# Interface mutations in an antibody Fv designed against Escherichia coli antigen 43

Target, from the CP4-44 prophage antigen 43 (Ag43) autotransporter: MEGKADNVVLENGGRLDVLTGHTATNTRVDDGGTLDVRNGGTATTVSMGNGGVLLADSGAAVSGTRSDGKAFSIGGGQADALMLEKAVHSR

Starting Fv, heavy and light variable domains: VH: EVQLVQSGGGLVKPGGSLRLSCAASGITLNNGEESWVRQAPGKGLEWVSVIFIGGVTGYADSVKGRFTISRDNSKNTLYLQMNSLRAEDTAVYYCARFDVDPESGDLTGYWGQGTLVTVSS VL: DIQMTQSPSSLSASVGDRVTITCRASQSIFHFLNWYQQKPGKAPKLLIYAASNLASGVPSRFSGSGSETEFTLTISSLHPDDFATYYCQQIGANLKFTFGQGTKVEIK

Predicted structure:
């Protein structure tokens, strides 16, 4: 399995799991959608919509835009702690 | 004050190698996204390579397999290793760092001063 | 691969004019598009990120809009400092960051 996903829209129960060594690019996570990034997984250019769910393990790398359109990144230590308080769920 | 100071450019013959360096001060490279961008004389901007916060890399098709982006966190320095150089690689090379404020979500871009690479017989 | 096409390639304008530059992607890139300004001999400067967010320190006369495949950069009232070349760039689609070919804005 090559472990890449690109240009995916997650909504209404849709789910994408980004496993160790796998990469997702251009993922939109709308209401009812879930993006789950495991330790060693990478998701870039993630667009978080209202009601979307992002799960990120402690060793995951995730970057993109928040529901307000501003930028976010996870994987730099302190950024992980801050994002847990807003629209991103960490395990 | 944030600075990106570039070095390692110069004249090289086709088939040769160079390593470009981009030394950062005032910021830490290990928690951001960095890119190399080039501009041939009289031409537009061309993206060359990226390294994401998790270490995943991307390359333009024109350089894939020949160029390698890397980051040395102990030296706070971004590198571009360029092998099998061709005349069409002649350009000014810029390093760039994009920094996300974790609270506000504001994005700031920092750029090096540019370094010239000339590939010529 | 994603192609990014800017229009026009160049334009002539006067101080005070409203300027609009367009950028089209060959496939949807959601809103992952940046705009840059570059003056001769200088590094590029980020103006707009994620299609519509004004970068820190950039004057409010600059604005960006669009999504999916069609994007615009607008300068509401051109200043002397705005004569430059402008580039769009799609960011991150399939791990690539493709620039448009540029739009040169010249003084009339």
């Amino acid at each position: 399995m090559e472990g890449k996903a690109d240009n995916v829209v997650l909504e209404n129960g849709g789910r994408l799991d980004v496993l160790t060594g796998h990469t997702a690019t251009n993922t939109r996570v709308d209401d009812g959608g879930t993006l789950d990034v495991r330790n060693g997984g990478t998701a870039t250019t993630v667009s978080m919509g209202n009601g979307g769910v992002l799960l990120a393990d402690s060793g995951a790398a995730v970057s993109g835009t928040r529901s307000d359109g501003k930028a976010f990144s996870i994987g730099g230590g302190q950024a992980d702690a801050l994002m847990l308080e807003k629209a991103v769920h960490s395990r | 004050e944030v600075q990106l100071v570039q070095s390692g450019g110069g004249l090289v013959k086709p088939g040769g190698s160079l390593r470009l360096s981009c030394a950062a001060s005032g910021i830490t490279l290990n928690n951001g996204e960095e890119s190399w961008v080039r501009q041939a004389p009289g031409k537009g901007l061309e993206w060359v390579s990226v390294i994401f916060i998790g270490g995943v890399t991307g390359y333009a098709d024109s350089v894939k397999g020949r160029f390698t982006i890397s980051r040395d966190n102990s030296k706070n320095t971004l590198y571009l290793q360029m092998n099998s150089l061709r005349a069409e690689d002649t350009a000014v090379y810029y390093c760039a760092r994009f920094d996300v404020d974790p609270e506000s979500g504001d994005l700031t871009g920092y750029w090096g001063q540019g370094t010239l690479v000339t590939v010529s017989s | 691969d994603i192609q990014m096409t800017q229009s026009p390639s160049s334009l002539s304008a006067s101080v005070g004019d409203r300027v609009t530059i367009t950028c089209r992607a060959s496939q949807s890139i959601f809103h992952f598009l940046n705009w840059y300004q570059q003056k001769p001999g200088k590094a590029p400067k980020l103006l707009i990120y994620a299609a519509s967010n004004l970068a820190s320190g950039v004057p409010s006369r600059f604005s960006g809009s669009g999504s999916e495949t069609e994007f615009t950069l607008t300068i509401s009232s051109l200043h002397p400092d705005d004569f430059a070349t402008y580039y769009c760039q799609q960011i991150g689609a399939n791990l690539k960051f493709t620039f448009g070919q540029g739009t040169k804005v010249e003084i009339k």

The site lay mainly on the target's β-strands and adjoining loops. The light chain covered target Asp6, Asn7, Val9, Thr25–Arg28, Thr45–Ser47, Thr65 and Gly69, while the heavy chain met Thr42, Thr44, Arg66, Lys70–Phe72 and Gly75. Residues are numbered sequentially along each chain.

All structures and outcomes were computed, and none was measured in the laboratory. Each mutant was compared with the template, the best design up to that point.

## 1. Heavy E103Y and light H31N/N94D

Heavy Glu103 had a backbone hydrogen bond to target Arg66, light His31 bonded to Thr65 and lay against Ser47, and light Asn94 made backbone bonds to Asp6 and Thr25. The mutant ranked worse. These contacts all faded, despite a new backbone bond from heavy Pro102 to target Ala81. Asp94 may also have been repelled by target Asp6.

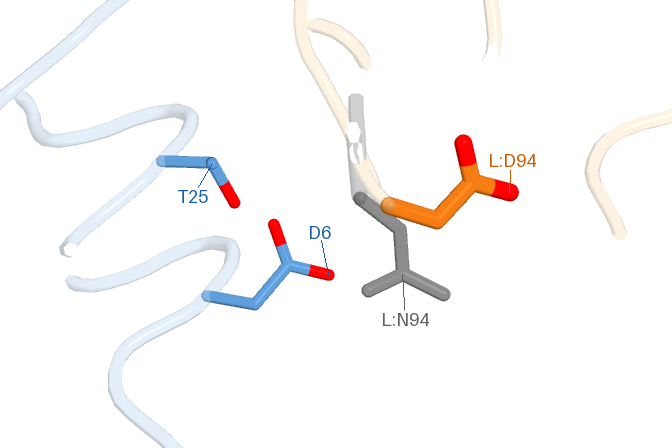
Light N94D near target Asp6 and Thr25, with the old side chain gray, the new one orange and target residues blue. Dashes in these pictures mark polar contacts in a single prediction; the text follows the consensus of the predictions, so the two can differ.

## 2. Light A50N/G92E

Light Ala50 grazed target Thr65 and Gly69, and light Gly92 grazed Thr25, Asn26 and Thr45. Predicted affinity was far lower, and the Fv could not be placed reliably. Larger polar side chains may have lacked room at either position.

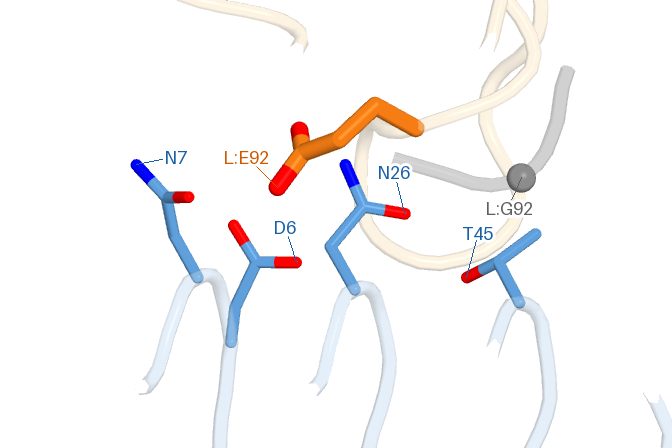
Light G92E, laid onto the template's pose, near target Asp6, Asn7, Asn26 and Thr45.

## 3. Heavy G54E/S104E

Heavy Gly54 and Ser104 made marginal contact with the target, the former at Ala61 and the latter at Arg66 and Lys70. This mutant ranked far worse, with no dependable binding mode. Basic neighbours might seem to suit Glu104, but any attraction was perhaps outweighed by the bulk or charge replacing Gly54.

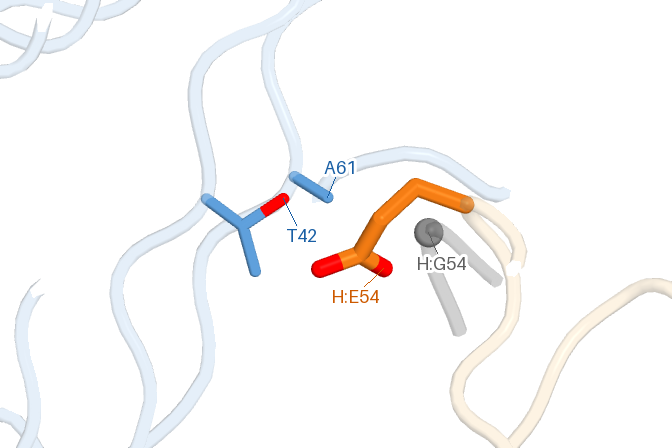
Heavy G54E, laid onto the template's pose, near target Thr42 and Ala61.

## 4. Heavy I53L/S104T and light G92F

Heavy Ile53 rested on target Gly75, while heavy Ser104 and light Gly92 only brushed the surface. The ranking fell sharply. Leu53 turned to target Ala61, and Thr104 remained peripheral. Phe92 settled against target Asn26 as light Phe30 lost Asn7, Val9 and Asn26, suggesting that the new ring competed with the existing one.

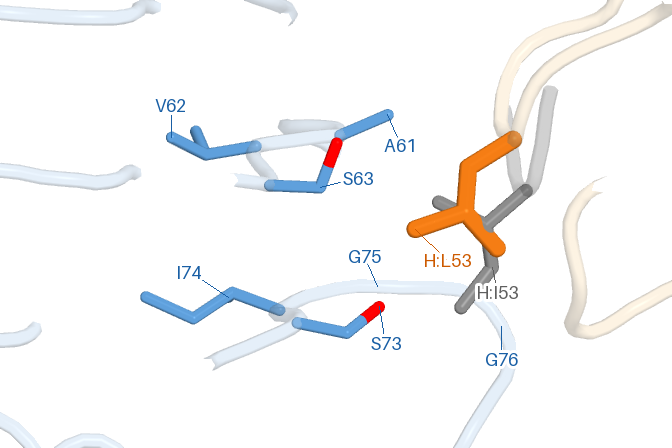
Heavy I53L near target Ala61–Ser63 and Ser73–Gly76.

## 5. Heavy S104N/G105S

Heavy Ser104 skirted target Arg66 and Lys70, and Gly105 shared a backbone-to-backbone hydrogen bond with Ala71. Predicted affinity was lower. Ser105 kept that bond, added one to Arg66 and met Lys70, but light Asn94 lost its bond to target Thr25. The local contacts did not explain the decline.

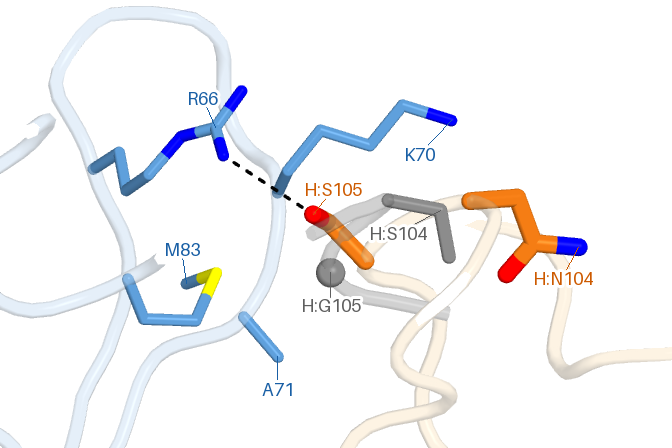
Heavy S104N/G105S near target Arg66, Lys70, Ala71 and Met83.

## 6. Light A50I/N53I

Light Ala50 sat close to target Thr65 and Gly69, and Asn53 hydrogen-bonded to the Gly69 backbone. The mutant ranked far worse. Ile53 touched Gly69 but had no polar group to bond with it, and Ile50 added little. Although hydrogen bonds formed elsewhere, light Glu68 lost its salt bridge to target Arg28, so the light chain had probably been unsettled.

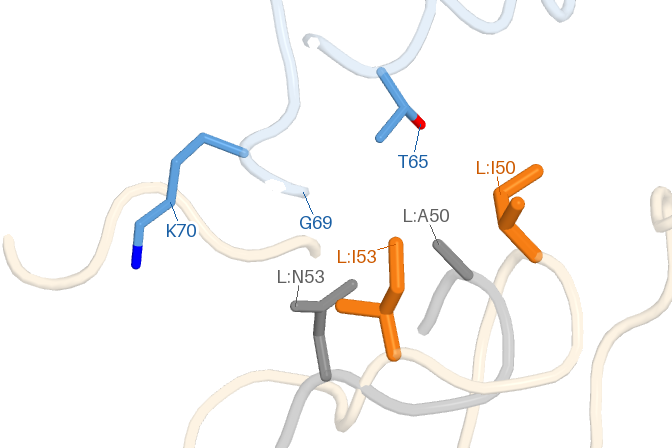
Light A50I/N53I near target Thr65, Gly69 and Lys70.

## 7. Light F30Y/Y49S/N94M

Light Phe30 covered target Asn7, Val9 and Asn26–Arg28, Tyr49 grazed Lys70 and Ala71, and Asn94 bonded to Asp6 and Thr25. Predicted affinity dropped steeply, and the complex became uncertain. The added hydroxyl, the lost framework ring or the nonpolar Met94 could each have been responsible.

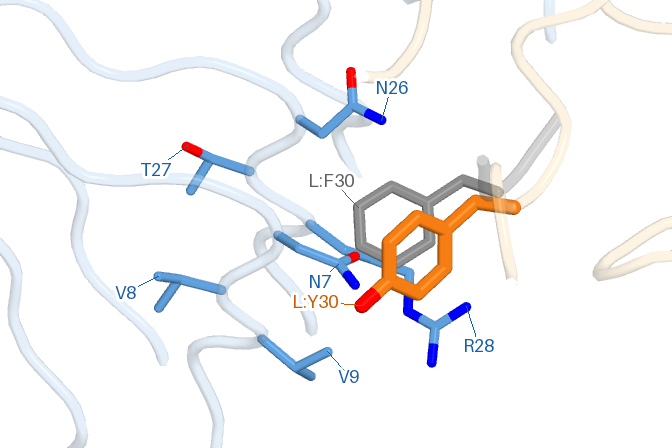
Light F30Y, laid onto the template's pose, near target Asn7–Val9 and Asn26–Arg28.

## 8. Heavy N31D and light N53S

Heavy Asn31 just reached target Gly76, and light Asn53 bonded to the Gly69 backbone. The pair ranked far worse and gave no trustworthy pose. Serine may have been too short to reach Gly69, although the charge on Asp31 could also have contributed.

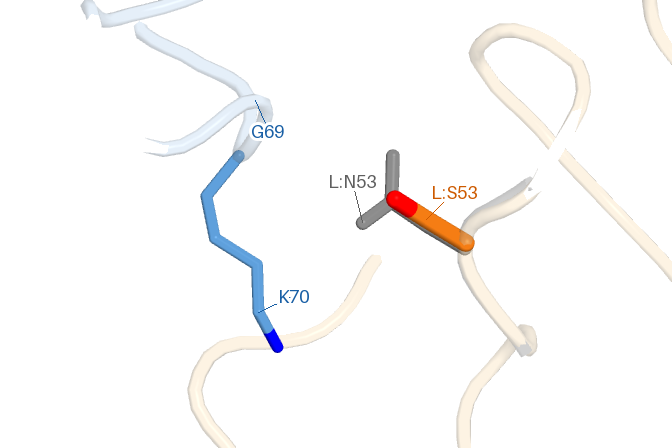
Light N53S, laid onto the template's pose, near target Gly69 and Lys70.

## 9. Heavy V56S and light F30Q/A50H

Heavy Val56 lay against target Thr42, light Phe30 spanned the patch around Val9 and Arg28, and light Ala50 skimmed Thr65 and Gly69. Predicted affinity was lower. His50 hydrogen-bonded to Thr65 and Gly69, but Ser56 and Gln30 kept only faint contact. Light Glu68 and Asn94 also lost their polar links. The new bonds apparently could not compensate for these losses.

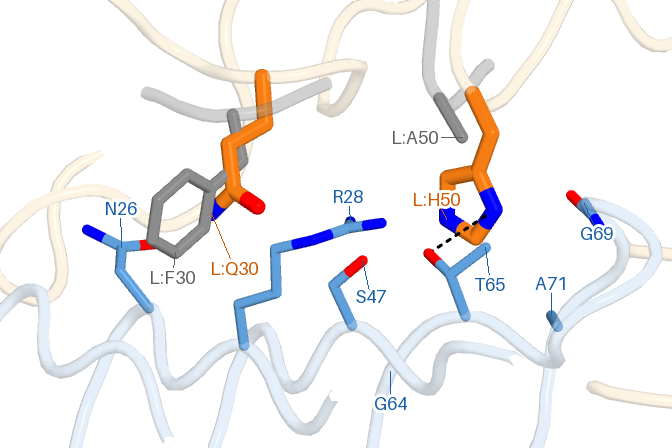
Light F30Q/A50H near target Asn26, Arg28, Ser47, Thr65, Gly69 and Ala71.

## 10. Heavy N30I/N31L/S104T

Heavy Asn30 had no stable contact, Asn31 brushed target Gly76, and Ser104 brushed Arg66 and Lys70. The mutant ranked better and became the template. Thr104 made a backbone hydrogen bond to Arg66, Leu31 lightly touched Ser73 and Gly75, and Ile30 had no consistent partner. The bond or a more hydrophobic CDR-H1 may have helped, but S104T had also been present in mutant 4 and could not be credited alone.

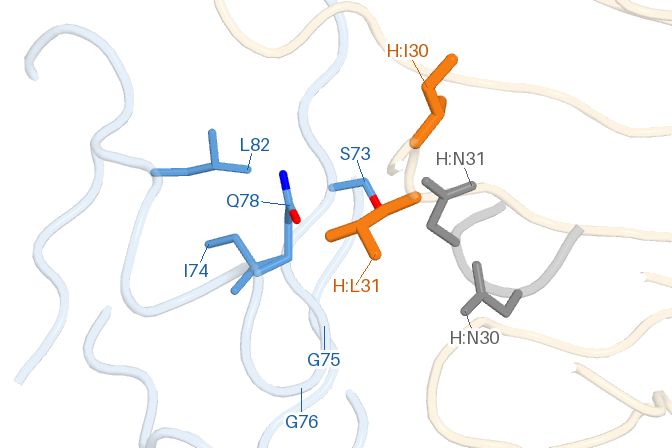
Heavy N30I/N31L near target Ser73–Gly76, Gln78 and Leu82.

## 11. Heavy I53L/D106F

Heavy Ile53 rested on target Gly75, and Asp106 formed a salt bridge with Lys70. The result ranked far below the template. Phe106 lay against Gly69 and Lys70 without pairing the charge, and Leu53 only grazed Thr42 and Thr44. The Fv shifted, taking heavy Val56 off target Thr42 and heavy Val100 off Phe72 and Ser73. Either original residue may have helped fix its orientation.

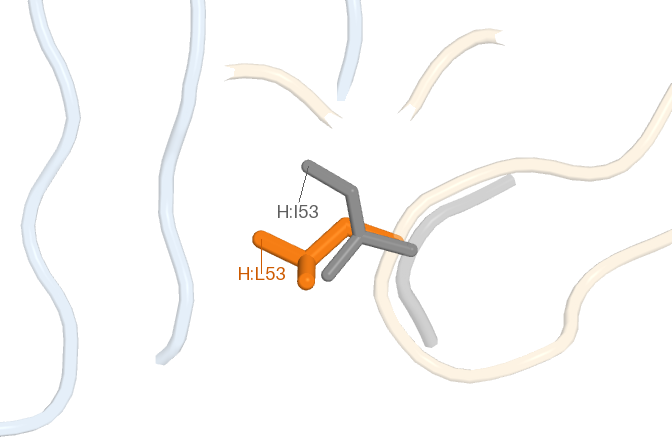
Heavy I53L, with the template laid onto the new pose and no target residue close enough to be drawn.

## 12. Heavy P102L/G105I

Heavy Pro102 contacted target Leu82, and Gly105 paired with the Ala71 backbone. Predicted affinity was far lower. Leu102 only skimmed target Gln78, and Ile105 lost the backbone bond. Proline restricts a loop and glycine permits tight turns, so replacing both probably reshaped CDR-H3.

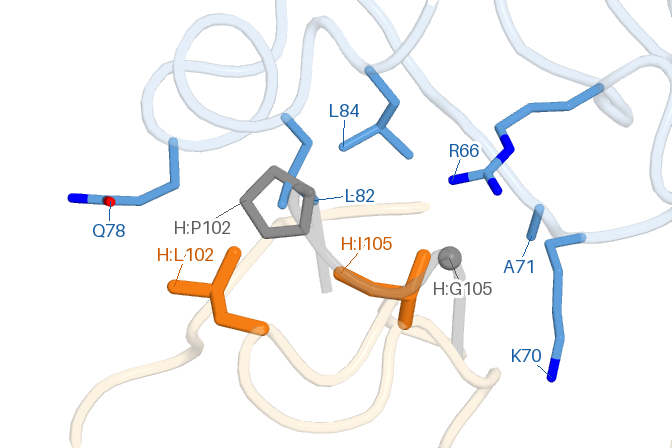
Heavy P102L/G105I near target Arg66, Lys70, Ala71, Gln78, Leu82 and Leu84.

## 13. Heavy G32L and light A93S

Heavy Gly32 made no lasting contact, and light Ala93 grazed target Asp6, Thr25 and Asn26. Predicted affinity was higher, and both mutations entered the template. Leu32 reached target Ser73, plausibly filling vacant space, while Ser93 stayed in slight contact. Heavy Pro102 gained target Met83, although heavy Val100 lost Ser73 and light Phe30 lost Asn7 and Asn26.

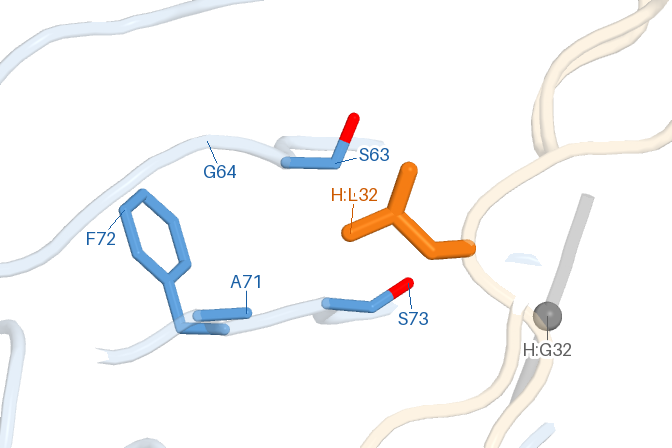
Heavy G32L near target Ser63, Gly64 and Ala71–Ser73.

## 14. Heavy I30L and light Y49S

Heavy Ile30 now lay against target Gln78, and light Tyr49 skirted Gly69–Ala71. The mutant ranked worse. Leu30 retained Gln78, but Ser49 lost touch with the target, as did heavy Leu107 at Ala71 and heavy Val100 at Met83. The tyrosine may have supported CDR-H3, though its effect was not isolated.

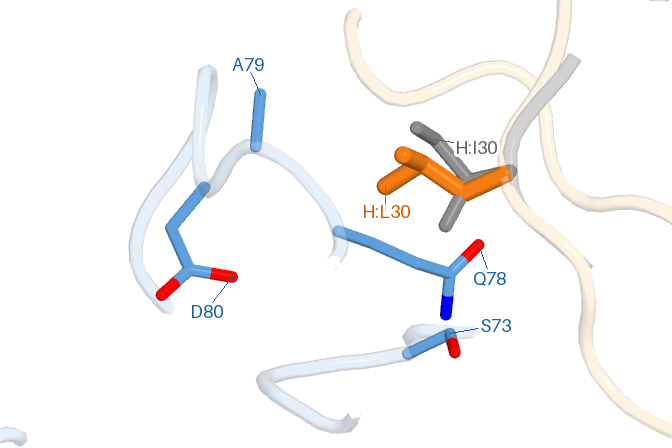
Heavy I30L near target Ser73 and Gln78–Asp80.

## 15. Heavy I30R and light G92N

Heavy Ile30 contacted target Gln78, and light Gly92 brushed Asn7 and Asn26. Predicted affinity fell far below the template's. Arg30 only grazed Gln78 and formed no salt bridge with nearby Asp80, while Asn92 gained a backbone bond to Asn7. Lost packing or strain from replacing glycine may have outweighed that bond.

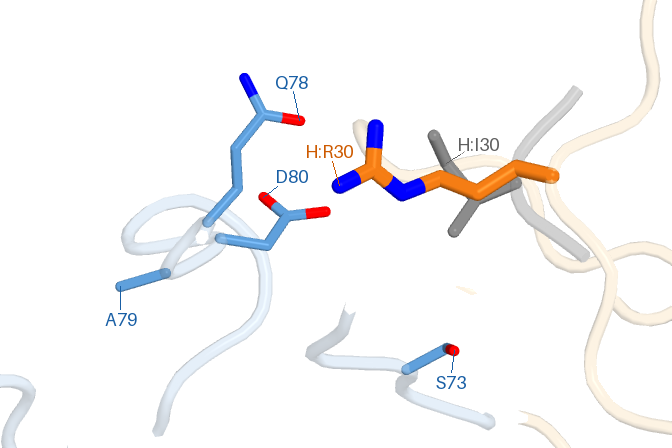
Heavy I30R near target Ser73 and Gln78–Asp80.

## 16. Heavy L32Y/F52W

Heavy Leu32 rested on target Ser73, and Phe52 on Thr44. The mutant ranked better and was kept. Tyr32 spread across Ser63, Gly64, Ala71 and Phe72, while Trp52 extended from Thr44 to Thr45 and Ser63. Light Phe30 regained target Asn7, Val9 and Asn26, though light Ile91 lost a backbone bond to Asn26. The broad rings probably suited this surface of mostly small side chains.

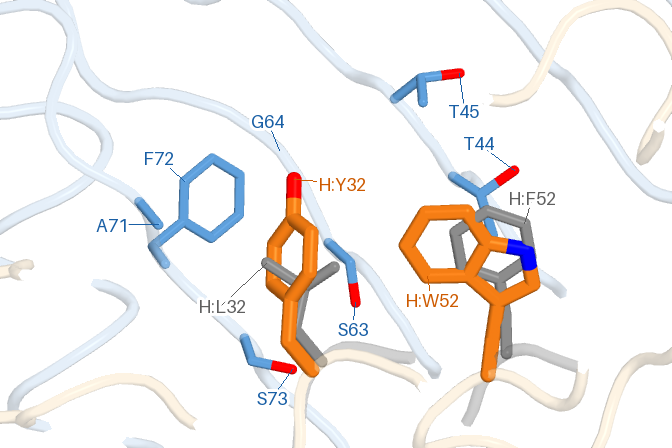
Heavy L32Y/F52W near target Thr44, Thr45, Ser63, Gly64 and Ala71–Ser73.

## The final design

Mutant 16 was the best overall, ranking far better than the starting Fv with a confidently predicted interface. It carried heavy N30I/N31L/G32Y/F52W/S104T and light A93S.

Final sequence: VH: EVQLVQSGGGLVKPGGSLRLSCAASGITLILYEESWVRQAPGKGLEWVSVIWIGGVTGYADSVKGRFTISRDNSKNTLYLQMNSLRAEDTAVYYCARFDVDPETGDLTGYWGQGTLVTVSS VL: DIQMTQSPSSLSASVGDRVTITCRASQSIFHFLNWYQQKPGKAPKLLIYAASNLASGVPSRFSGSGSETEFTLTISSLHPDDFATYYCQQIGSNLKFTFGQGTKVEIK

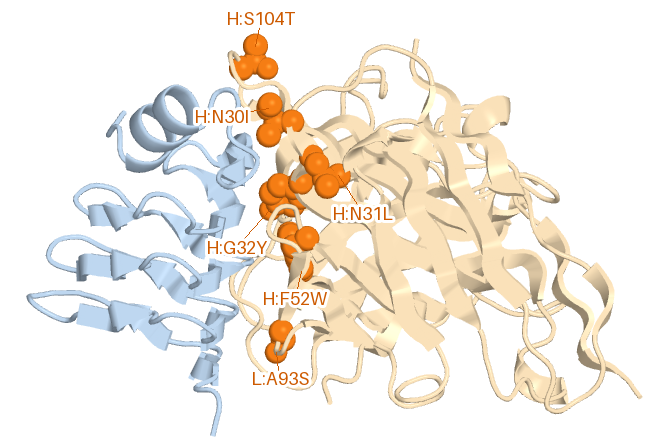
The final complex, with the target pale blue, the Fv pale orange and side chains that differ from the start as orange spheres.

## What the predictions favor at this site

The predictions favored broad aromatic side chains over the target's strands: heavy Tyr32 and Trp52 around target Ser63, light Phe30 across Val9 and Arg28, and light Phe32 over Thr45–Ser47. Aliphatic residues suited the margins, with heavy Ile30 at target Gln78 and Met83, Ile53 at Gly75, and Val56 at Thr42. Heavy Val100 and Pro102 also met target Met83.

Polar anchors completed the modelled interface. Acidic heavy Asp106 and light Glu68 paired with target Lys70 and Arg28, and heavy Gly105 bonded to the Ala71 backbone. On the light chain, His31 bonded to target Thr65, Asn53 to Gly69, and Ser93 and Asn94 to Asp6.

The predictions argued against removing these anchors, enlarging light Ala50, light Gly92 or heavy Gly105, or shrinking light Tyr49. Extra hydrogen bonds alone did not ensure a better rank. Because mutations always came in groups, these preferences remain inferences. The favored pattern was added nonpolar and aromatic surface in CDR-H1 and CDR-H2, with the polar anchors preserved.